Target, a cytidyltransferase-like domain-containing protein: MKTVFVNGTFDILHPGHIELFRVARSLGDRVIVATDSDVKIKKDKGQTKPINDLCYRISMLESIKYIDAVHYFNDRKGLEDLIRVYTPDILLLGNDWENGDVVGKDIVKDVRFLPRVGDYSSSSIIKKILINNLD

Starting binder, a nanobody (VHH): QVQLVESGGGLVQAGGSLRLSCAASGRTSGIYLMGWFRQAPGKEREFVAVVYWRSGRTDYAHSVKGRFTISRDNAKNTVYLQMNSLKPEDTAVYYCAVYRQLEGESSTLYWGQGTQVTVSS

Predicted structure:
């Protein structure tokens, strides 16, 4: 029926990520996920990121029942090329990107944004771990 | 530079089979994906099948799954597409592609010249 493409770092997986993938599966019969390489994340977010390296993140993503294929990309061009490879019908993103620069917007007509589910984020998990271990 | 040479296209009756091949030459280190796309007249190029070059994992478009099989020969830098139970809707120019990608480097997508597949009713 339709191919849905989703990209993100997906460093510390949480229920918000799982909901994103579940919605992707509800929109199409093929779900392709691309994740940033470690080099790209360090450039974008600094040397302390990612918490989980590329091999780890791919292994975790490949285990999710909603996802059919997992890839990585090093830069904007690599992400655009993956989108051209799969020719997806839908780009699905979290709503934090609604007013941002969406890679693939000029390639794929149907761009959708998922509302945030609860207070889940990788940053909030890290903060909670730090707080809980300082007493 | 990666050069791609497709072969195996032709005319076949509906229900028949064809086997496409594509050999890559030149700068073949760093092949991440190799696969097949097709373009029917007046339509956009569409994904058909890819193989992850290192692991041998495969992925297929829904429209061809169960009928087409992609395989690879790493020693020859060659990918194959076995097309069975062909339908008139499979009529298209079939393009081989190589997606060259190493972590930390810019990627490049290379295309072949295409081979015509025509399925008559």
């Amino acid at each position: 029926m339709k191919t849905v493409f989703v990209n993100g770092t997906f460093d510390i997986l949480h229920p918000g990520h799982i909901e994103l993938f579940r919605v992707a599966r509800s929109l199409g019969d093929r779900v392709i996920v691309a994740t940033d390489s470690d080099v790209k994340i360090k450039k974008d977010k600094g040397q302390t990121k990612p918490i989980n390296d590329l091999c780890y993140r791919i292994s975790m993503l490949e285990s999710i029942k909603y996802i059919d294929a997992v890839h990585y990309f090093n830069d904007r061009k690599g992400l655009e090329d993956l989108i051209r490879v799969y020719t997806p019908d839908i780009l699905l993103l979290g709503n934090d990107w609604e007013n941002g620069d969406v890679v693939g917007k000029d390639i794929v007509k149907d761009v959708r944004f998922l509302p945030r589910v609860g207070d889940y984020s990788s940053s909030s998990i890290i903060k909670k771990i730090l707080i809980n271990n300082l007493d | 530079q990666v050069q791609l040479v497709e072969s195996g296209g032709g005319l076949v009756q509906a229900g028949g089979s064809l086997r496409l091949s594509c050999a890559a030459s030149g700068r073949t280190s760093g092949i991440y994906l190799m696969g097949w796309f097709r373009q029917a007249p007046g339509k956009e190029r569409e994904f058909v099948a890819v193989v992850y070059w290192r692991s041998g994992r495969t992925d297929y478009a829904h429209s061809v799954k169960g009928r087409f099989t992609i395989s690879r020969d790493n020693a020859k830098n060659t990918v194959y597409l076995q097309m069975n139970s062909l339908k008139p809707e499979d009529t298209a120019v079939y393009y081989c592609a190589v997606y060259r990608q190493l972590e930390g480097e810019s990627s490049t997508l290379y295309w072949g010249q295409g081979t015509q597949v025509t399925v008559s009713s």

The site spans a stretch of target strand from A69 to F73, the loop residues N74 and D75, and a helix carrying K77, G78, D81, L82, R84, V85 and Y86. Target R30 and E62 add charges nearby. Nothing here has been assayed: the structures and all effects on binding are a model's predictions.

Residues are numbered sequentially along each chain, not by an antibody scheme. At the start, binder Y32, L33 and Y52 gather around target H71, while binder F37, F47, Y99 and L109 lie against the helix. Binder R57 and D59 form salt bridges with target E62 and R30, respectively. The CDR3 stretch from Q101 to S107 runs past target Y72, N74, D75 and K77. Each step makes one or more swaps in the binder and is compared with the parent sequence, meaning the best design up to that point.

Step 1 combines L33I in CDR1 with L102Y and G104R in CDR3. In silico, these swaps should sharply lower affinity for the target. In the parent sequence, L33 rests against target H71, and the backbones of L102 and G104 hydrogen-bond to target N74. The variant cannot be placed reliably on the target, so its contacts are unknown. Branching near the backbone at 33 or added bulk in CDR3 could be responsible, but the three swaps cannot be separated.

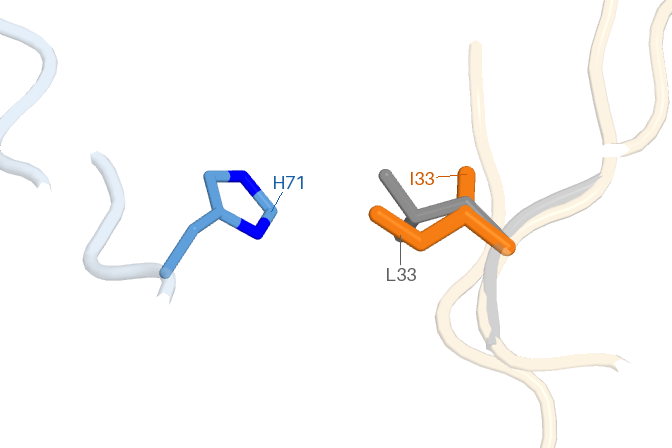
Close-up of L33I beside target H71, with the variant laid onto the earlier design's pose, the old side chain in gray, the new one in orange and target residues in blue. Dashes in these pictures mark polar contacts in a single prediction; the text follows the consensus of the predictions, so the two can differ.

Step 2 makes Y52I in CDR2 and Q101L and S107R in CDR3. Under these swaps, predicted affinity moves far downward. I52 still touches target H71 but lacks the tyrosine's hydrogen bonds to H71 and the V70 backbone. L101 stays against target Y72 but cannot bond to its backbone as glutamine does. R107 finds no lasting partner, whereas serine bonds to target K77 and D81. Binder L102 also loses its bond to target N74, and a new one from binder T108 to target D81 evidently does not compensate. The blame cannot be assigned to any one swap.

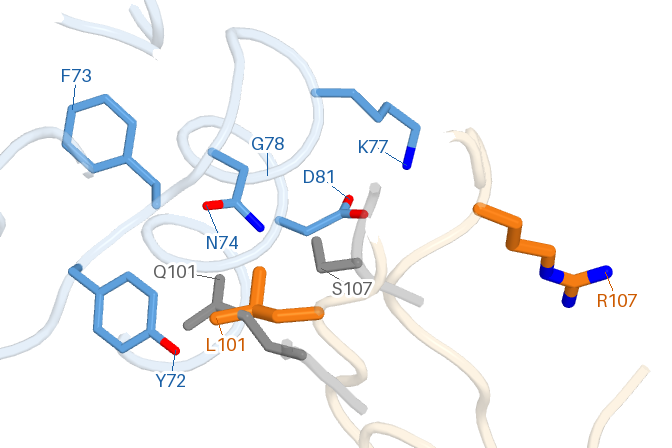
Close-up of Q101L and S107R with target Y72, N74, K77 and D81.

Step 3 brings together Y32T in CDR1 and Y99V and L102W in CDR3. The variant shows greatly reduced predicted binding, and the model settles on no dependable arrangement. In the parent sequence, Y32 hydrogen-bonds to target H71 and lies against H71 and Y72. Y99 covers target D81 and L82 and bonds to the G78 backbone. Threonine and valine have much less reach, and tryptophan adds bulk where L102 bonds through its backbone. Any of these could contribute.

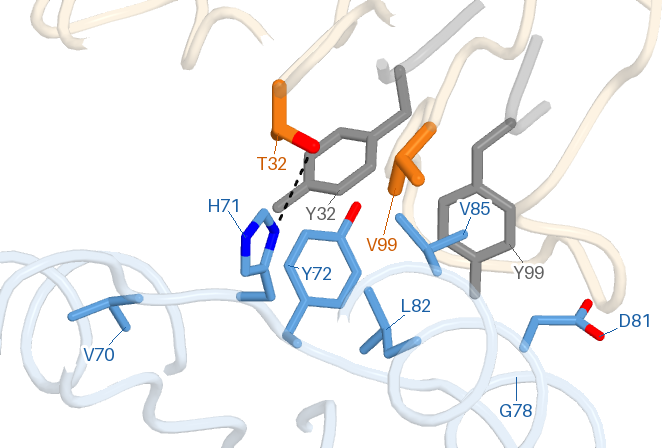
Close-up of Y99V and Y32T with target H71, Y72, G78, D81, L82 and V85.

Step 4 tries L33Y alone. If tested, it is expected to come out far behind the parent sequence. Leucine sits against target H71, and with tyrosine there the complex has no convincing pose. Since only one residue changes, the result suggests that this spot does not accommodate a large aromatic ring, either at the interface or within the binder itself.

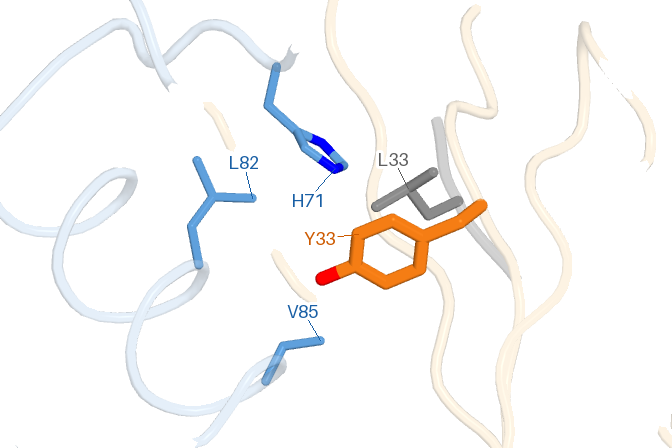
Close-up of L33Y with target H71, L82 and V85.

Step 5 makes R57H and D59W in CDR2 and S107H in CDR3. These swaps are predicted to render the binder much less sticky toward the target. They remove the charged groups that pair with target E62 and R30, along with the side chains that hydrogen-bond to target Y86 and D81. Rings replace all three polar side chains, and no trustworthy complex emerges. Lost charge pairing and crowding are both possible causes.

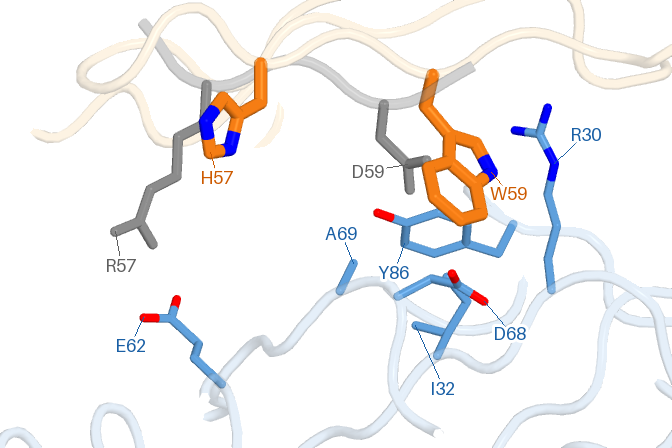
Close-up of D59W and R57H with target R30, E62, A69 and Y86.

Step 6 combines Y32V, Y99H and G104N. With these in place, the binder plausibly binds much worse, according to the model, which again cannot position it with confidence. Valine cannot make the hydrogen bond from binder Y32 to target H71. Histidine puts a more polar ring by target L82, and asparagine may restrict the backbone at 104, which bonds to target N74. Their separate effects are unknown.

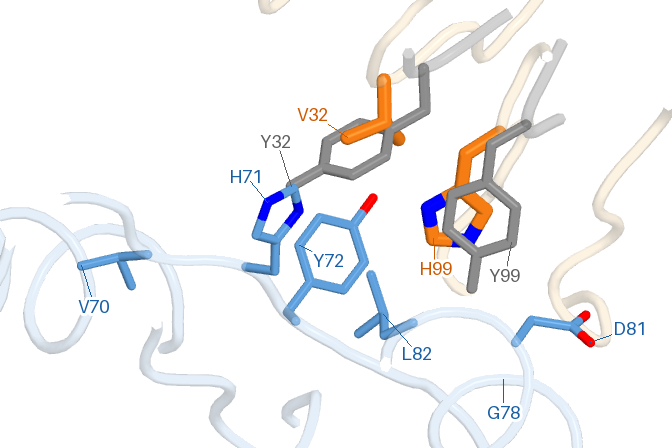
Close-up of Y32V and Y99H with target H71, Y72, G78, D81 and L82.

Step 7 tries Y52V alone. In silico, it should raise affinity for the target. Tyrosine hydrogen-bonds to target H71 and the V70 backbone, while valine only grazes H71. Elsewhere, binder V50 and D59 come to rest against target Y86, and the backbone bond from binder Y60 to target R30 disappears. A smaller residue may let CDR2 settle more comfortably, although the contacts do not fully explain the gain. The tyrosine's bonds are evidently dispensable, so their loss alone is unlikely to account for step 2. Y52V joins the parent sequence.

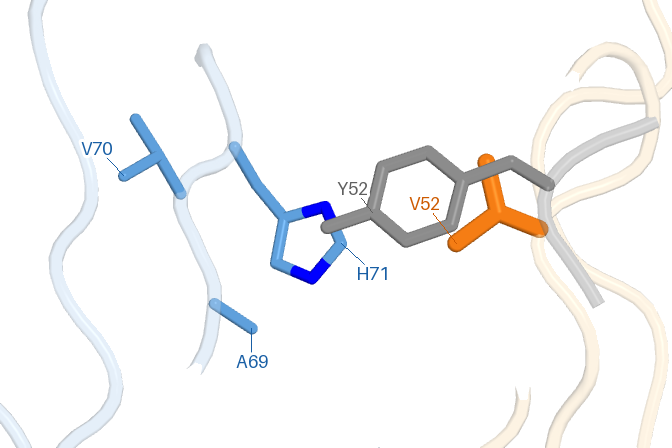
Close-up of Y52V with target A69, V70 and H71.

Step 8 makes Y32S and L33I in CDR1 and L109A in CDR3. Under these swaps, computed affinity drops steeply, and the binder's position becomes uncertain. Serine removes the ring that lies against target H71 and Y72, and alanine removes most of the side chain covering target D81 and V85. Isoleucine reshapes a residue in light contact with target H71, L82 and V85. Lost packing is a reasonable explanation, but it cannot be traced to one position.

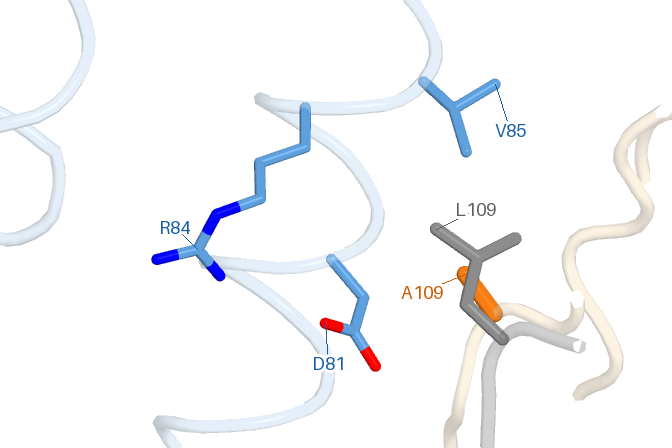
Close-up of L109A with target D81, R84 and V85.

Step 9 combines S29D in CDR1 with Y99I and T108G in CDR3. The variant shows improved predicted binding. I99 gives up the tyrosine's hydrogen bond to target G78, but keeps contact with D81 and L82 and adds V85, a natural partner for an aliphatic side chain. Position 29 has no stable target contact before or after, and 108 only skims target K77 and D81 in either form.

Other contacts rearrange too: binder Y60 regains its bond to target R30, and binder V50 moves off target Y86. Y99I has the most direct structural rationale, but it is not tested alone. All three swaps enter the parent sequence.

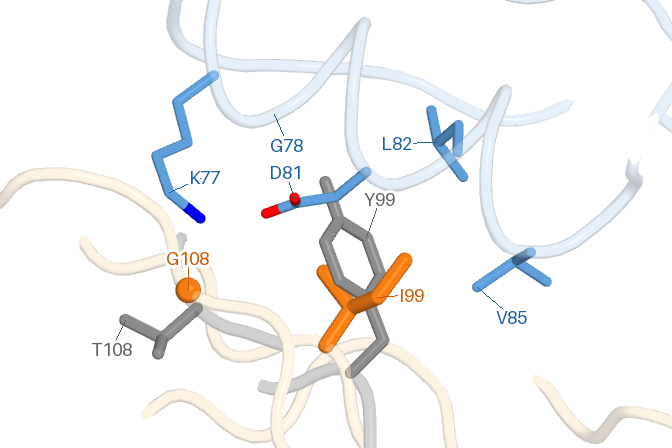
Close-up of Y99I and T108G with target K77, G78, D81, L82 and V85.

Step 10 tries S107A. If tested, it is expected to come out about level with the parent sequence. Alanine loses the serine's side-chain hydrogen bond to target D75, yet keeps the backbone bonds to D75 and K77 and still leans on K77. The hydroxyl therefore seems to add little. Small size may matter more, which would also fit the results with arginine and histidine, though those come with other swaps. S107 stays.

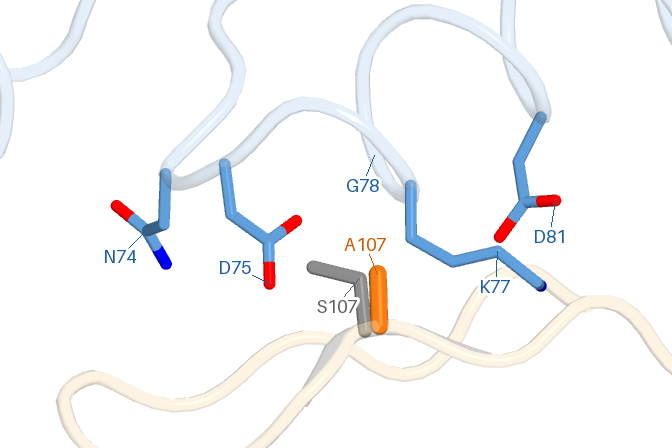
Close-up of S107A with target N74, D75, K77 and D81.

Step 11 tries R57N. The swap is predicted to leave the binder about as sticky toward the target as before. Arginine lies against target E62 and forms a salt bridge with it, and asparagine offers a hydrogen bond instead. A neutral polar partner appears to be enough here, perhaps because a surface salt bridge competes with water. The parent sequence keeps R57.

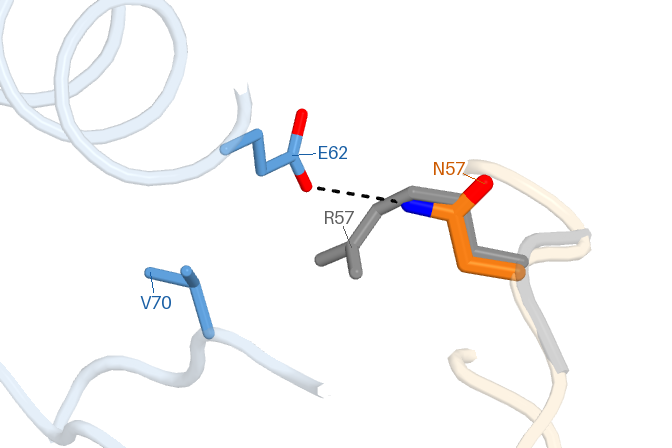
Close-up of R57N with target E62 and V70.

Step 12 makes L102M, E103G and L109E, all in CDR3. With these in place, the binder is expected to bind far worse. M102 brushes target N74 just as leucine does. G103 trades the glutamate's contact with target V39 for a backbone bond to N74. E109 loses the leucine's contact with target V85 and its backbone bond to D81, and puts a negative charge beside that aspartate. Binder D59 also loses its bond to target Y86. Repulsion at 109 is a likely contributor despite nearby target R84, though this step does not isolate it.

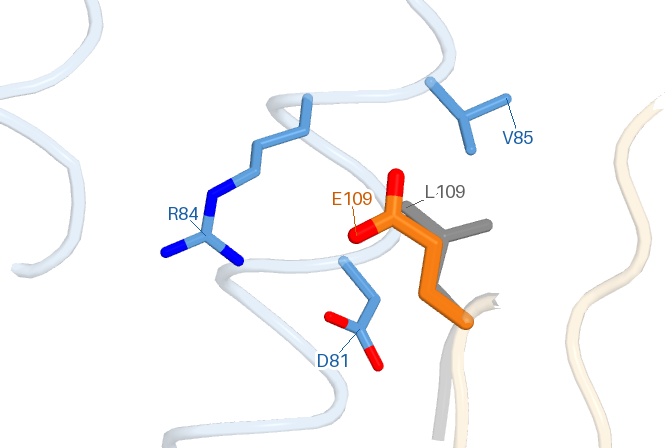
Close-up of L109E with target D81, R84 and V85.

Step 13 tries L102P alone. In silico, it should increase affinity for the target. Proline, like leucine, makes only glancing contact with target N74. Its neighbor, binder Q101, gains hydrogen bonds to N74 through both side chain and backbone, while binder E103 leaves target V39. Proline restricts backbone rotation, so it may hold CDR3 in a shape that presents Q101 well. L102P is carried into the parent sequence.

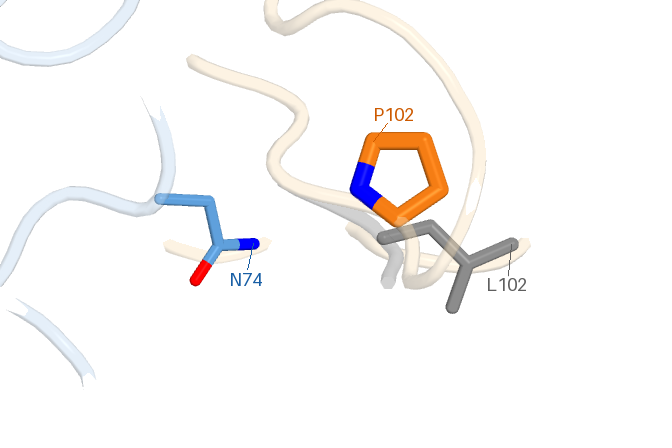
Close-up of L102P with target N74.

Step 14 tries L109F. Under this swap, modelled affinity moves downward. Phenylalanine touches target D81, R84 and V85 as leucine does, but the backbone hydrogen bond to D81 is lost. The larger ring may push the binder's main chain out of position, so hydrophobicity alone seems insufficient here. L109 stays.

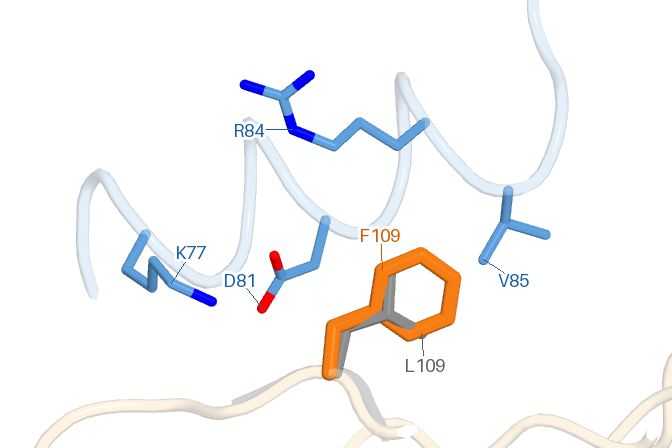
Close-up of L109F with target K77, D81, R84 and V85.

Step 15 tries L33G. The variant shows much weaker predicted binding. Leucine at this stage has only slight contact with target H71 and L82, and glycine is left faintly touching V85. Yet the whole pose shifts: binder I99 comes away from target D81 and L82, and binder L109 from target R84. L33 probably supports the surrounding interface. Together with step 4, this points to a need for a side chain of about leucine's size and shape.

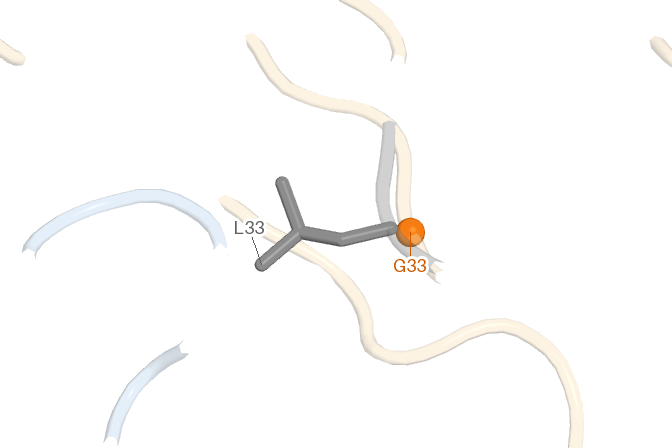
Close-up of L33G with the old binder laid onto the new pose and no target residue near enough to be drawn.

Step 16 tries Y32F. If tested, it is predicted to fall far behind the parent sequence. The ring still lies against target H71 and Y72, and binder L33 moves closer to H71, but the hydrogen bonds to H71 and the Y72 backbone are gone. Only a hydroxyl has been removed, so those bonds appear central. This also fits the variants carrying threonine, valine or serine at 32, none of which can put a hydroxyl in the same place.

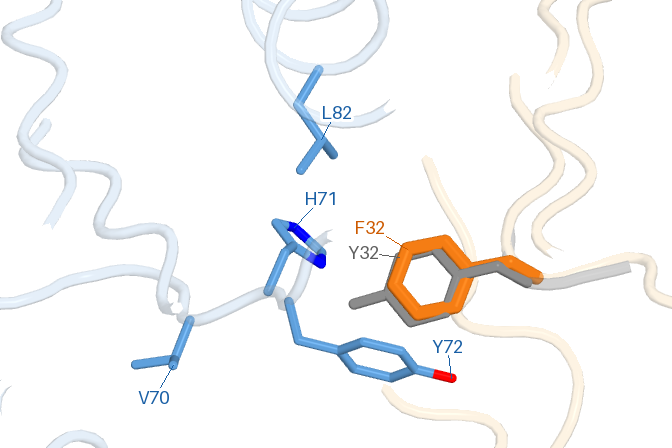
Close-up of Y32F with target V70, H71, Y72 and L82.

The best design overall is the one from step 13, carrying S29D, Y52V, Y99I, L102P and T108G. It is predicted to bind far better than the starting binder, and its interface is modelled with confidence.

Final sequence: QVQLVESGGGLVQAGGSLRLSCAASGRTDGIYLMGWFRQAPGKEREFVAVVVWRSGRTDYAHSVKGRFTISRDNAKNTVYLQMNSLKPEDTAVYYCAVIRQPEGESSGLYWGQGTQVTVSS

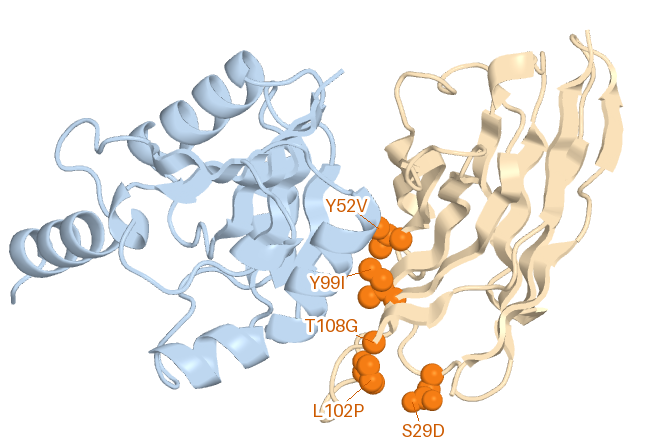
The whole final complex, with the target in pale blue, the binder in pale orange and the side chains that differ from the start as orange spheres.

At the target's H71 and Y72, the predictions favor a tyrosine at binder position 32, supplying both ring and hydroxyl. Next to it they favor leucine at 33, and valine over tyrosine at 52. On the target helix they favor aliphatic side chains: leucine at binder 109 and, on the evidence of a combined step, isoleucine at 99. Binder F37 and F47 also cover target V85 and Y86, but are never varied.

Along target Y72 to K77, the favored CDR3 has glutamine at 101 making hydrogen bonds, proline at 102, and a small serine or alanine at 107. Target E62 accepts either arginine or asparagine at binder 57. Binder D59 pairs with target R30 and bonds to Y86, though its importance is not tested alone.

The clearest changes to avoid are removing the hydroxyl at binder 32, putting glycine or tyrosine at 33, and putting phenylalanine at 109. Combined steps argue more tentatively against an acid at 109 and bulky residues at 102 or 107.